Q: What is the target, and where is the site?

A: It is eL18, a protein of the large ribosomal subunit from Methanosarcina acetivorans. The site spans helices, loops and a short stretch of strand.

Q: Here is the target sequence: MGKKSLVKLTRKTNPRIVSLILTLKERANGDSAPIWKDIAKRLEAPSRNYAAVNISKINRHTAEDDVLLIPGKVLGAGLLDHPVTIAALTFSDSAFEKITEAGGKCLSLEEIMEANPKGSGIRIFR

The starting binder is this nanobody: ELQLVESGGGLVQAGGSLTVSCAASGFKIRKSDMGWSRQAPGKERELVAYIYLMGTKYYEDTVKGRFTISRDNAKNTLYLQMNSLKPEDTAMYYCARPPESDVNSIYWGQGTQVTVSG

Modelled complex:
Amino acid sequence: MGKKSLVKLTRKTNPRIVSLILTLKERANGDSAPIWKDIAKRLEAPSRNYAAVNISKINRHTAEDDVLLIPGKVLGAGLLDHPVTIAALTFSDSAFEKITEAGGKCLSLEEIMEANPKGSGIRIFR
Amino acid sequence: ELQLVESGGGLVQAGGSLTVSCAASGFKIRKSDMGWSRQAPGKERELVAYIYLMGTKYYEDTVKGRFTISRDNAKNTLYLQMNSLKPEDTAMYYCARPPESDVNSIYWGQGTQVTVSG
């Protein structure tokens, strides 16, 4: 389990979110990857404070084949004109479609953590 | 409107098999991380199995090798195939997804009871 705050976890009613936070903390320690601890801390906050990032912001600040992590939701406003790999908690239907139509990929946070345990090359967006 | 309807629970003897289903409406199951949780009497609800956006699957340690999660995008239905059932698997089984506006809130189905005797 590592060093977790049980008080903050008892405020989470979604068992997937609880499991994700615990796994992130374990991965941060086991692979010496502080990015996962940073993400875990963000997810321990109230969910109203989670990231909400529109496609337009992603388009303006990324290049082809960039890998992003959004600790929250991807919203569909705007245009995406190049492929990016995006990991997030959720994607709106519109965001999912725009990312895939641009040749990119939508991943869960659990999936990117397994594929890239050290977190190398991942940019965190808020 | 989002709805999740679990079915397929029942009484089964230890060592037996059972498949539970979750019919989803109001959203596309392909575009969501979804999974099964269970709650035994007197215990907290725990994550059992999950299927992620790219099809990666998670299983809680005590069910690995016995349970298989899958989804049928055409029927918009999530499944949990449970083999080699043990009395410890007795619980109410729920499928679940968060609402789009708040990932910590969750839309639970009503649940389907699985009871393993023996």

Numbering runs sequentially along each chain, without an antibody scheme. How are variants judged?

A: Each is compared with the best design so far. All structures and effects on binding are computed predictions, not measurements.

Q: What does M54H/V103H do?

A: Binder Met54, in CDR2, lies against target Leu107 and Glu111; Val103, in CDR3, rests on target Tyr50, Leu89 and Thr90. The variant is predicted to bind far worse and has no reliable pose. Polar histidine may suit these partly greasy patches poorly, though either mutation could be responsible.

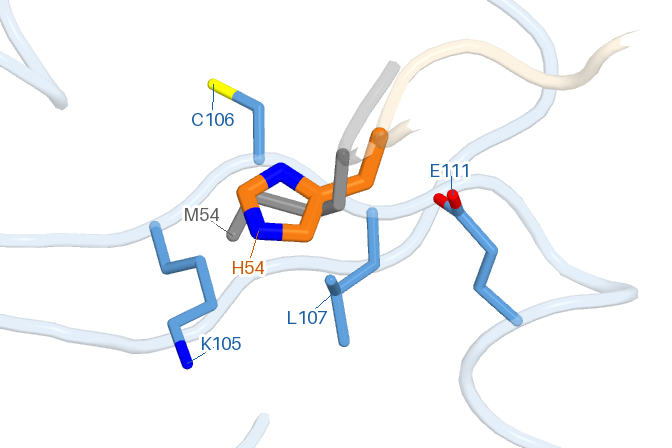
M54H is shown with the old side chain gray, the new one orange, and target Lys105, Cys106, Leu107 and Glu111 blue. The close-ups each come from a single predicted structure, whose polar contacts are dashed; the text goes by what most predictions agree on, which may be fewer bonds.

Q: And Y52L/N104S?

A: Binder Tyr52 covers target Ser108, Glu110 and Glu111, while Asn104 touches target Lys12 and hydrogen-bonds to Thr13. The predicted loss is large, leaving the binder's placement uncertain. Perhaps the smaller side chains cannot reach those partners.

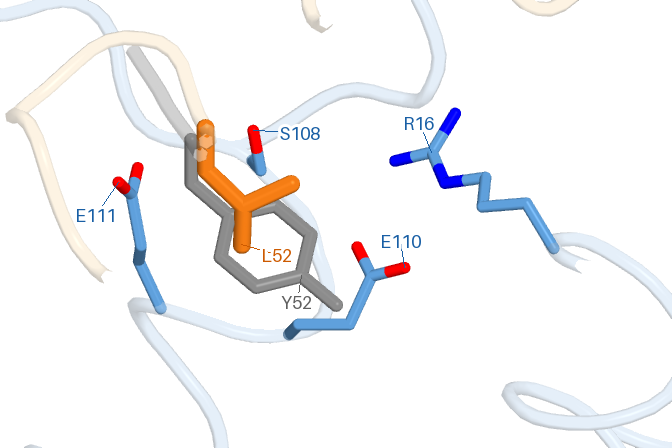
Y52L is shown with target Arg16, Ser108, Glu110 and Glu111.

Q: What about E100Q/D102T in CDR3?

A: Binder Glu100 meets target Ser92 and makes a backbone hydrogen bond to Lys73; Asp102 hydrogen-bonds to target Ser47. The predicted effect is strongly negative, and no dependable pose emerges. Removing both charges may weaken attraction to a surface bearing basic residues.

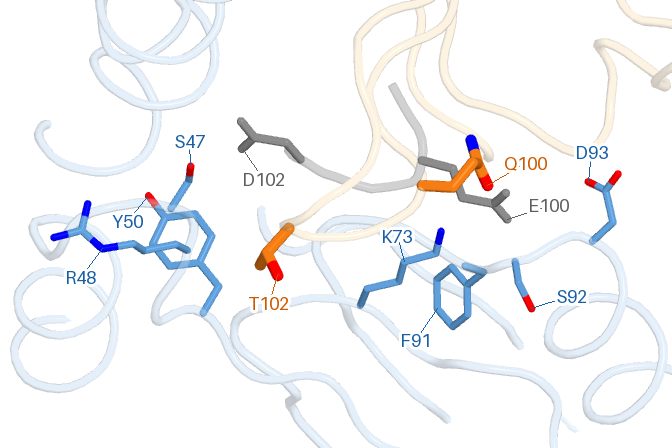
E100Q/D102T appears among target Ser47, Arg48, Lys73 and Ser92.

Q: How does R30Y/Y52H fare?

A: Binder Arg30, in CDR1, only grazes target Phe96, whereas Tyr52 lies across target Ser108, Glu110 and Glu111. Predicted binding is far worse, again without a trustworthy pose. The more engaged position 52 is the likelier cause, but it is not isolated.

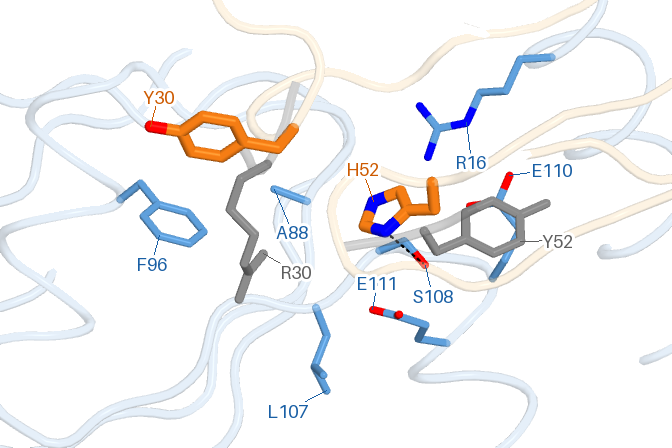
R30Y/Y52H is drawn with target Phe96, Ser108, Glu110 and Glu111.

Q: What happens with Y52F/P98T?

A: Binder Tyr52 has those same partners, and Pro98 just brushes target Asn14. This variant is predicted to bind better and becomes the best design so far. Phe52 keeps the ring's contacts, Thr98 reaches target Thr90, and binder Ser105 gains a backbone hydrogen bond to target Asn14. The tyrosine hydroxyl seems dispensable, and replacing proline may let CDR3 settle, though the credit cannot be divided.

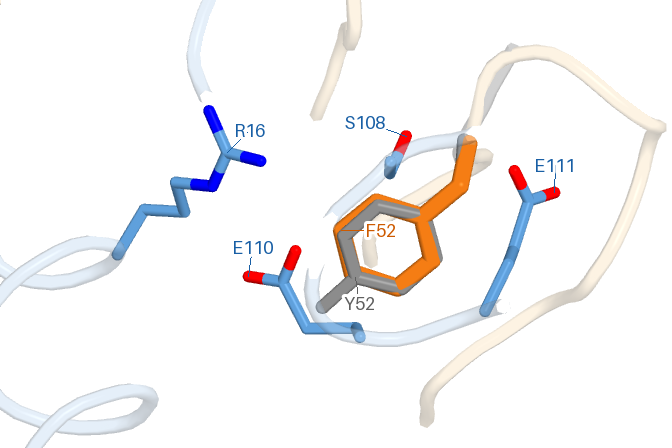
Y52F appears beside target Arg16, Ser108, Glu110 and Glu111.

Q: With Y52F/P98T carried forward, what does L53Q/V103L do?

A: Binder Leu53 nestles against target Phe91, Cys106 and Leu107, and Val103 against target Tyr50, Leu89 and Thr90. A large predicted loss follows, with no credible placement. Glutamine may bring an unsatisfied amide into a hydrophobic patch, or leucine may not fit where valine does.

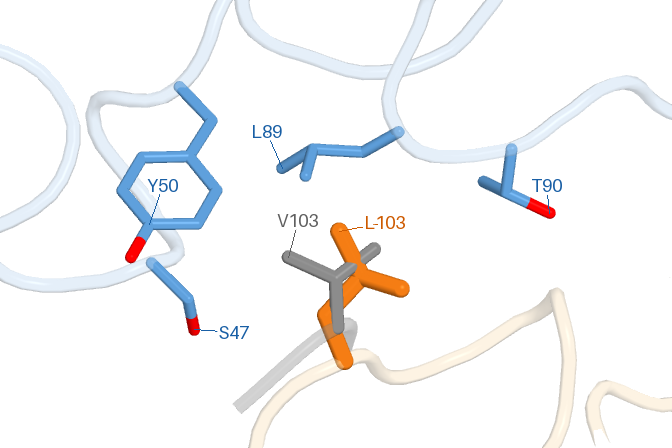
V103L is shown with target Ser47, Tyr50, Leu89 and Thr90.

Q: And K31H/F52Y/T98I?

A: Binder Lys31 lies along target Asp93 and Phe96 and forms a salt bridge with Glu97. Phe52 covers target Ser108, Glu110 and Glu111, and Thr98 touches target Thr90. The variant is predicted to bind worse. In a shifted pose, His31 hydrogen-bonds to target Asp93, and Tyr52 and Ile98 both reach target Arg16. However, binder Asp33 and Leu53 lose their hydrogen bonds to target Ser108, which may outweigh the added packing.

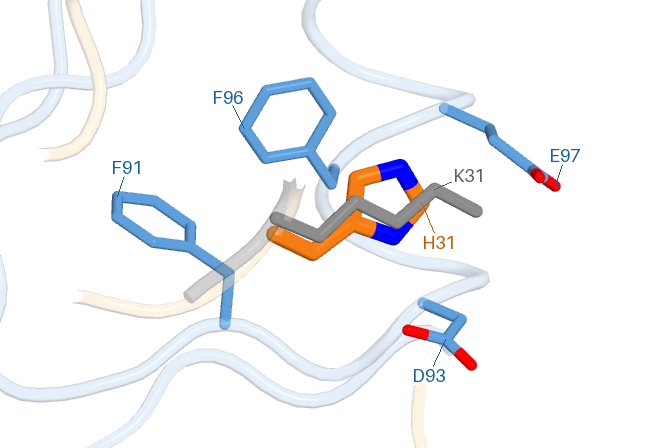
K31H is drawn with target Phe91, Asp93, Phe96 and Glu97.

Q: What about N104Q/S105Q?

A: Binder Asn104 touches target Lys12, and both old residues make backbone hydrogen bonds to target Asn14. Predicted binding is about the same, so neither mutation is kept. Gln104 adds hydrogen bonds to target Thr13, while Gln105 has no lasting contact, so the changes may cancel.

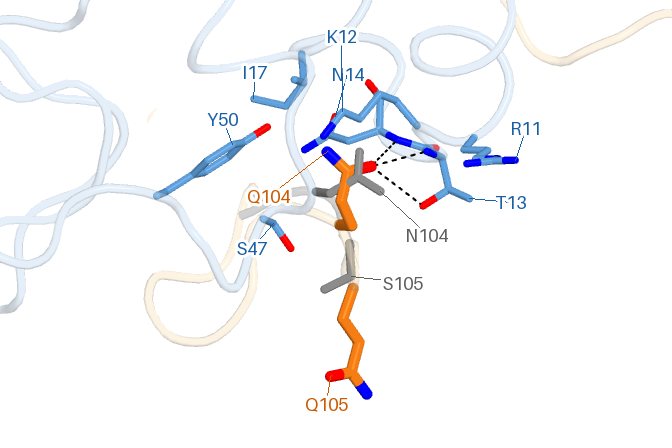
N104Q/S105Q appears near target Lys12, Thr13 and Asn14.

Q: How does Y50D/E100D fare?

A: The binder's own Tyr50 leans on target Arg16, and Glu100 on target Ser92. The predicted effect is neutral, and the variant is set aside. The pose moves: Asp50 still meets target Arg16, but the shorter Asp100 loses touch. New contacts from binder Thr98 to target Arg16 may offset hydrogen bonds lost elsewhere.

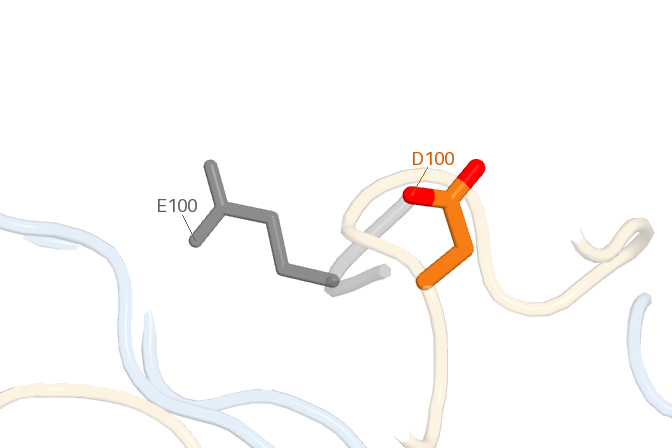
E100D is shown with the old binder laid onto the new pose and no target residue near enough to draw.

Q: What does M54K/E100R/N104E do?

A: Binder Met54 contacts target Leu107 and Glu111, Glu100 meets target Ser92, and Asn104 meets target Lys12 and Asn14. It is predicted to bind far worse. Lys54 and Arg100 form salt bridges with target Glu111 and Glu110 respectively, but the binder shifts and its Lys31 loses contacts with target Asp93, Phe96 and Glu97. The new charge pairs apparently cannot repay that loss.

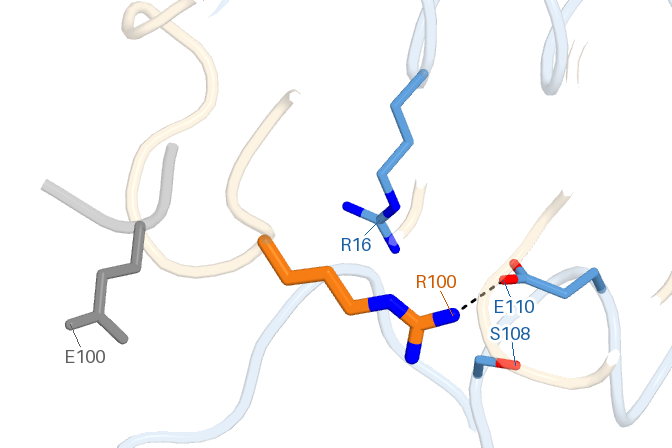
E100R is drawn with target Arg16, Ser108 and Glu110, the old binder overlaid on the new pose.

Q: And K31Y/M54A?

A: Binder Lys31 pairs with target Glu97 beside Asp93 and Phe96; Met54 rests on target Leu107 and Glu111. Predicted binding is essentially unchanged, and the best design so far stands. Tyr31 keeps the packing and hydrogen-bonds to target Glu97, while Ala54 retains only the backbone bond to target Glu111. Methionine's bulk may be dispensable, or tyrosine may compensate.

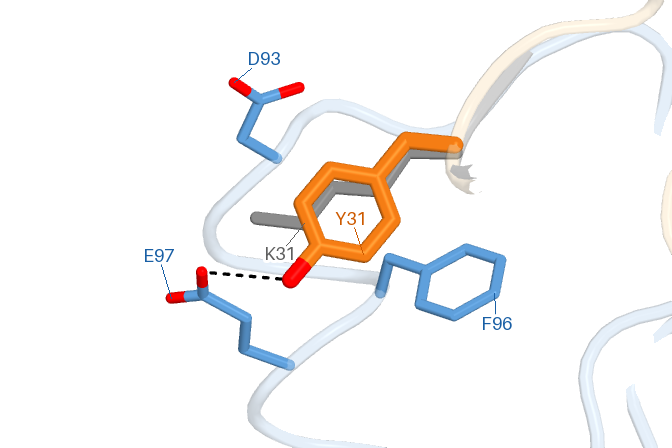
K31Y appears beside target Asp93, Phe96 and Glu97.

Q: What about K31R/M54G?

A: Starting from those same Lys31 and Met54 contacts, the predicted effect is negative. Arg31 keeps the salt bridge to target Glu97 but leaves Asp93. Gly54 holds the backbone bond, yet binder Leu53 loses target Cys106. Flexible glycine may loosen CDR2, and arginine may fit less well.

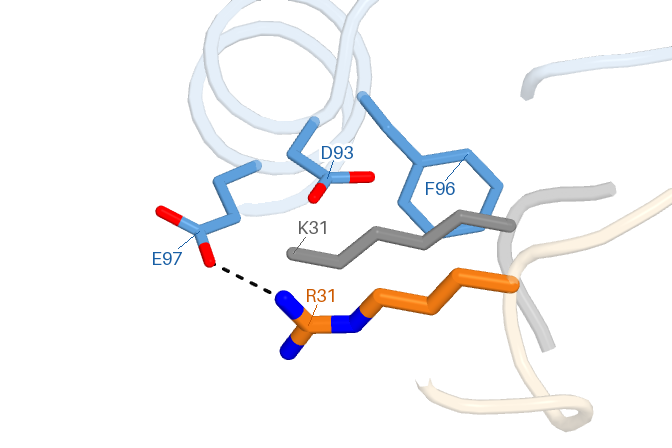
K31R is shown with target Asp93, Phe96 and Glu97.

Q: And K31R/S101D?

A: Binder Lys31 again starts against target Asp93, Phe96 and Glu97, while Ser101 scarcely reaches target Lys73. The result is a predicted loss. Arg31 now pairs with target Asp93 and leaves Glu97; Asp101 stays marginal. Both arginine variants give up part of lysine's footprint, suggesting a poorer fit, although neither tests arginine alone.

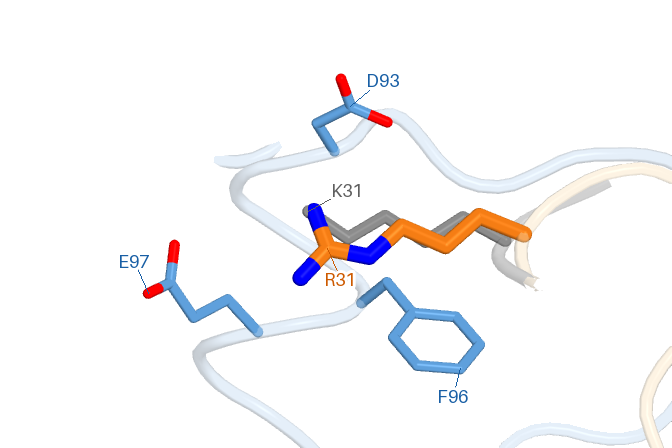
K31R in this variant is drawn with target Asp93, Phe96 and Glu97.

Q: What happens with K31H/K57T/S105G?

A: Binder Lys31 has the same partners, Lys57 has no stable contact, and Ser105 makes a backbone hydrogen bond to target Asn14. A predicted gain makes this the best design so far. The pose shifts, and His31 keeps lysine's packing while hydrogen-bonding to target Asp93. Binder Lys28 takes over the salt bridge to target Glu97, and Thr98 reaches target Arg16. Neither Thr57 nor Gly105 holds a contact.

The same His31 and Lys28 pairings appear in K31H/F52Y/T98I, a predicted loss, so they do not guarantee a gain. The accompanying mutations probably matter, with glycine perhaps letting CDR3 rearrange.

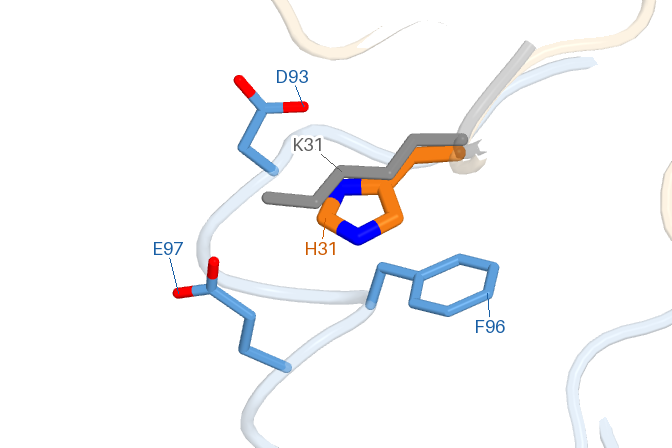
K31H appears beside target Asp93, Phe96 and Glu97.

Q: On that background, what does P99D/N104E do?

A: Binder Pro99 rests on target Thr90, and Asn104 now has no persistent partner. The predicted effect is slightly positive, and both mutations are kept. Asp99 only skims target Thr90 and Glu104 stays unengaged, so the contacts do not explain the gain.

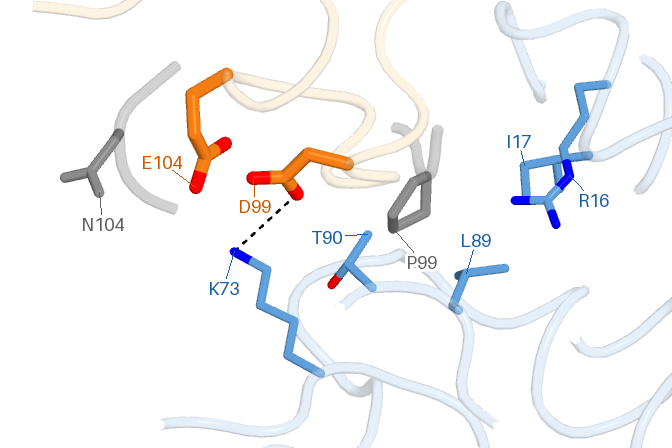
P99D/N104E is shown with target Arg16, Ile17, Lys73, Leu89 and Thr90.

Q: Which design is best overall?

A: The one carrying K31H/Y52F/K57T/P98T/P99D/N104E/S105G, which has a confidently modelled interface and is predicted to bind far better than the start. Its sequence is: ELQLVESGGGLVQAGGSLTVSCAASGFKIRHSDMGWSRQAPGKERELVAYIFLMGTTYYEDTVKGRFTISRDNAKNTLYLQMNSLKPEDTAMYYCARTDESDVEGIYWGQGTQVTVSG

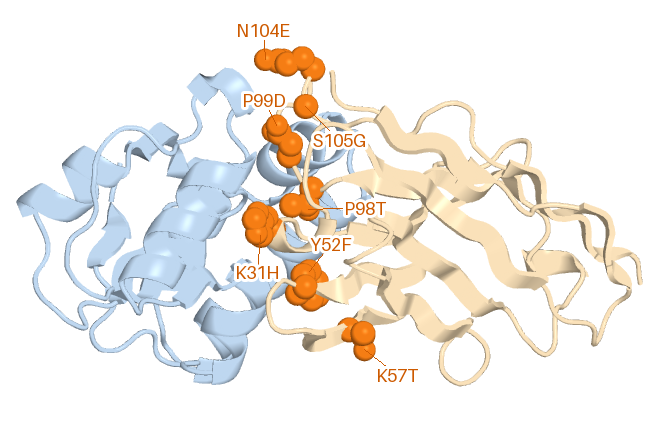
The final complex shows the target pale blue, the binder pale orange, and side chains differing from the start as orange spheres.

Q: What does this target want from a binder?

A: In CDR1, the predictions favor a residue at 31 that spans target Asp93, Phe96 and Glu97 and offers a polar bond. Histidine, lysine and tyrosine all do, with histidine leaving the salt bridge to binder Lys28. Binder Asp33, never varied, links target Arg16 and Ser108.

In CDR2, they favor a phenyl ring at 52, hydrophobic Leu53 against target Phe91, Phe96, Cys106 and Leu107, and hydrogen bonds to target Ser108 and Glu111. Position 54 can be methionine or, alongside Tyr31, alanine.

In CDR3, they favor small, polar Thr98 against target Arg16 and acidic residues at 100 and 102, near target Ser47.

Predicted losses accompany arginine at 31; leucine or histidine at 52; glutamine at 53; histidine, lysine or glycine at 54; isoleucine at 98; removal of the CDR3 acids; and larger residues at 103. These look worth avoiding, though each comes paired with other mutations. The predictions also suggest judging any new contact by what the rest of the interface gives up for it.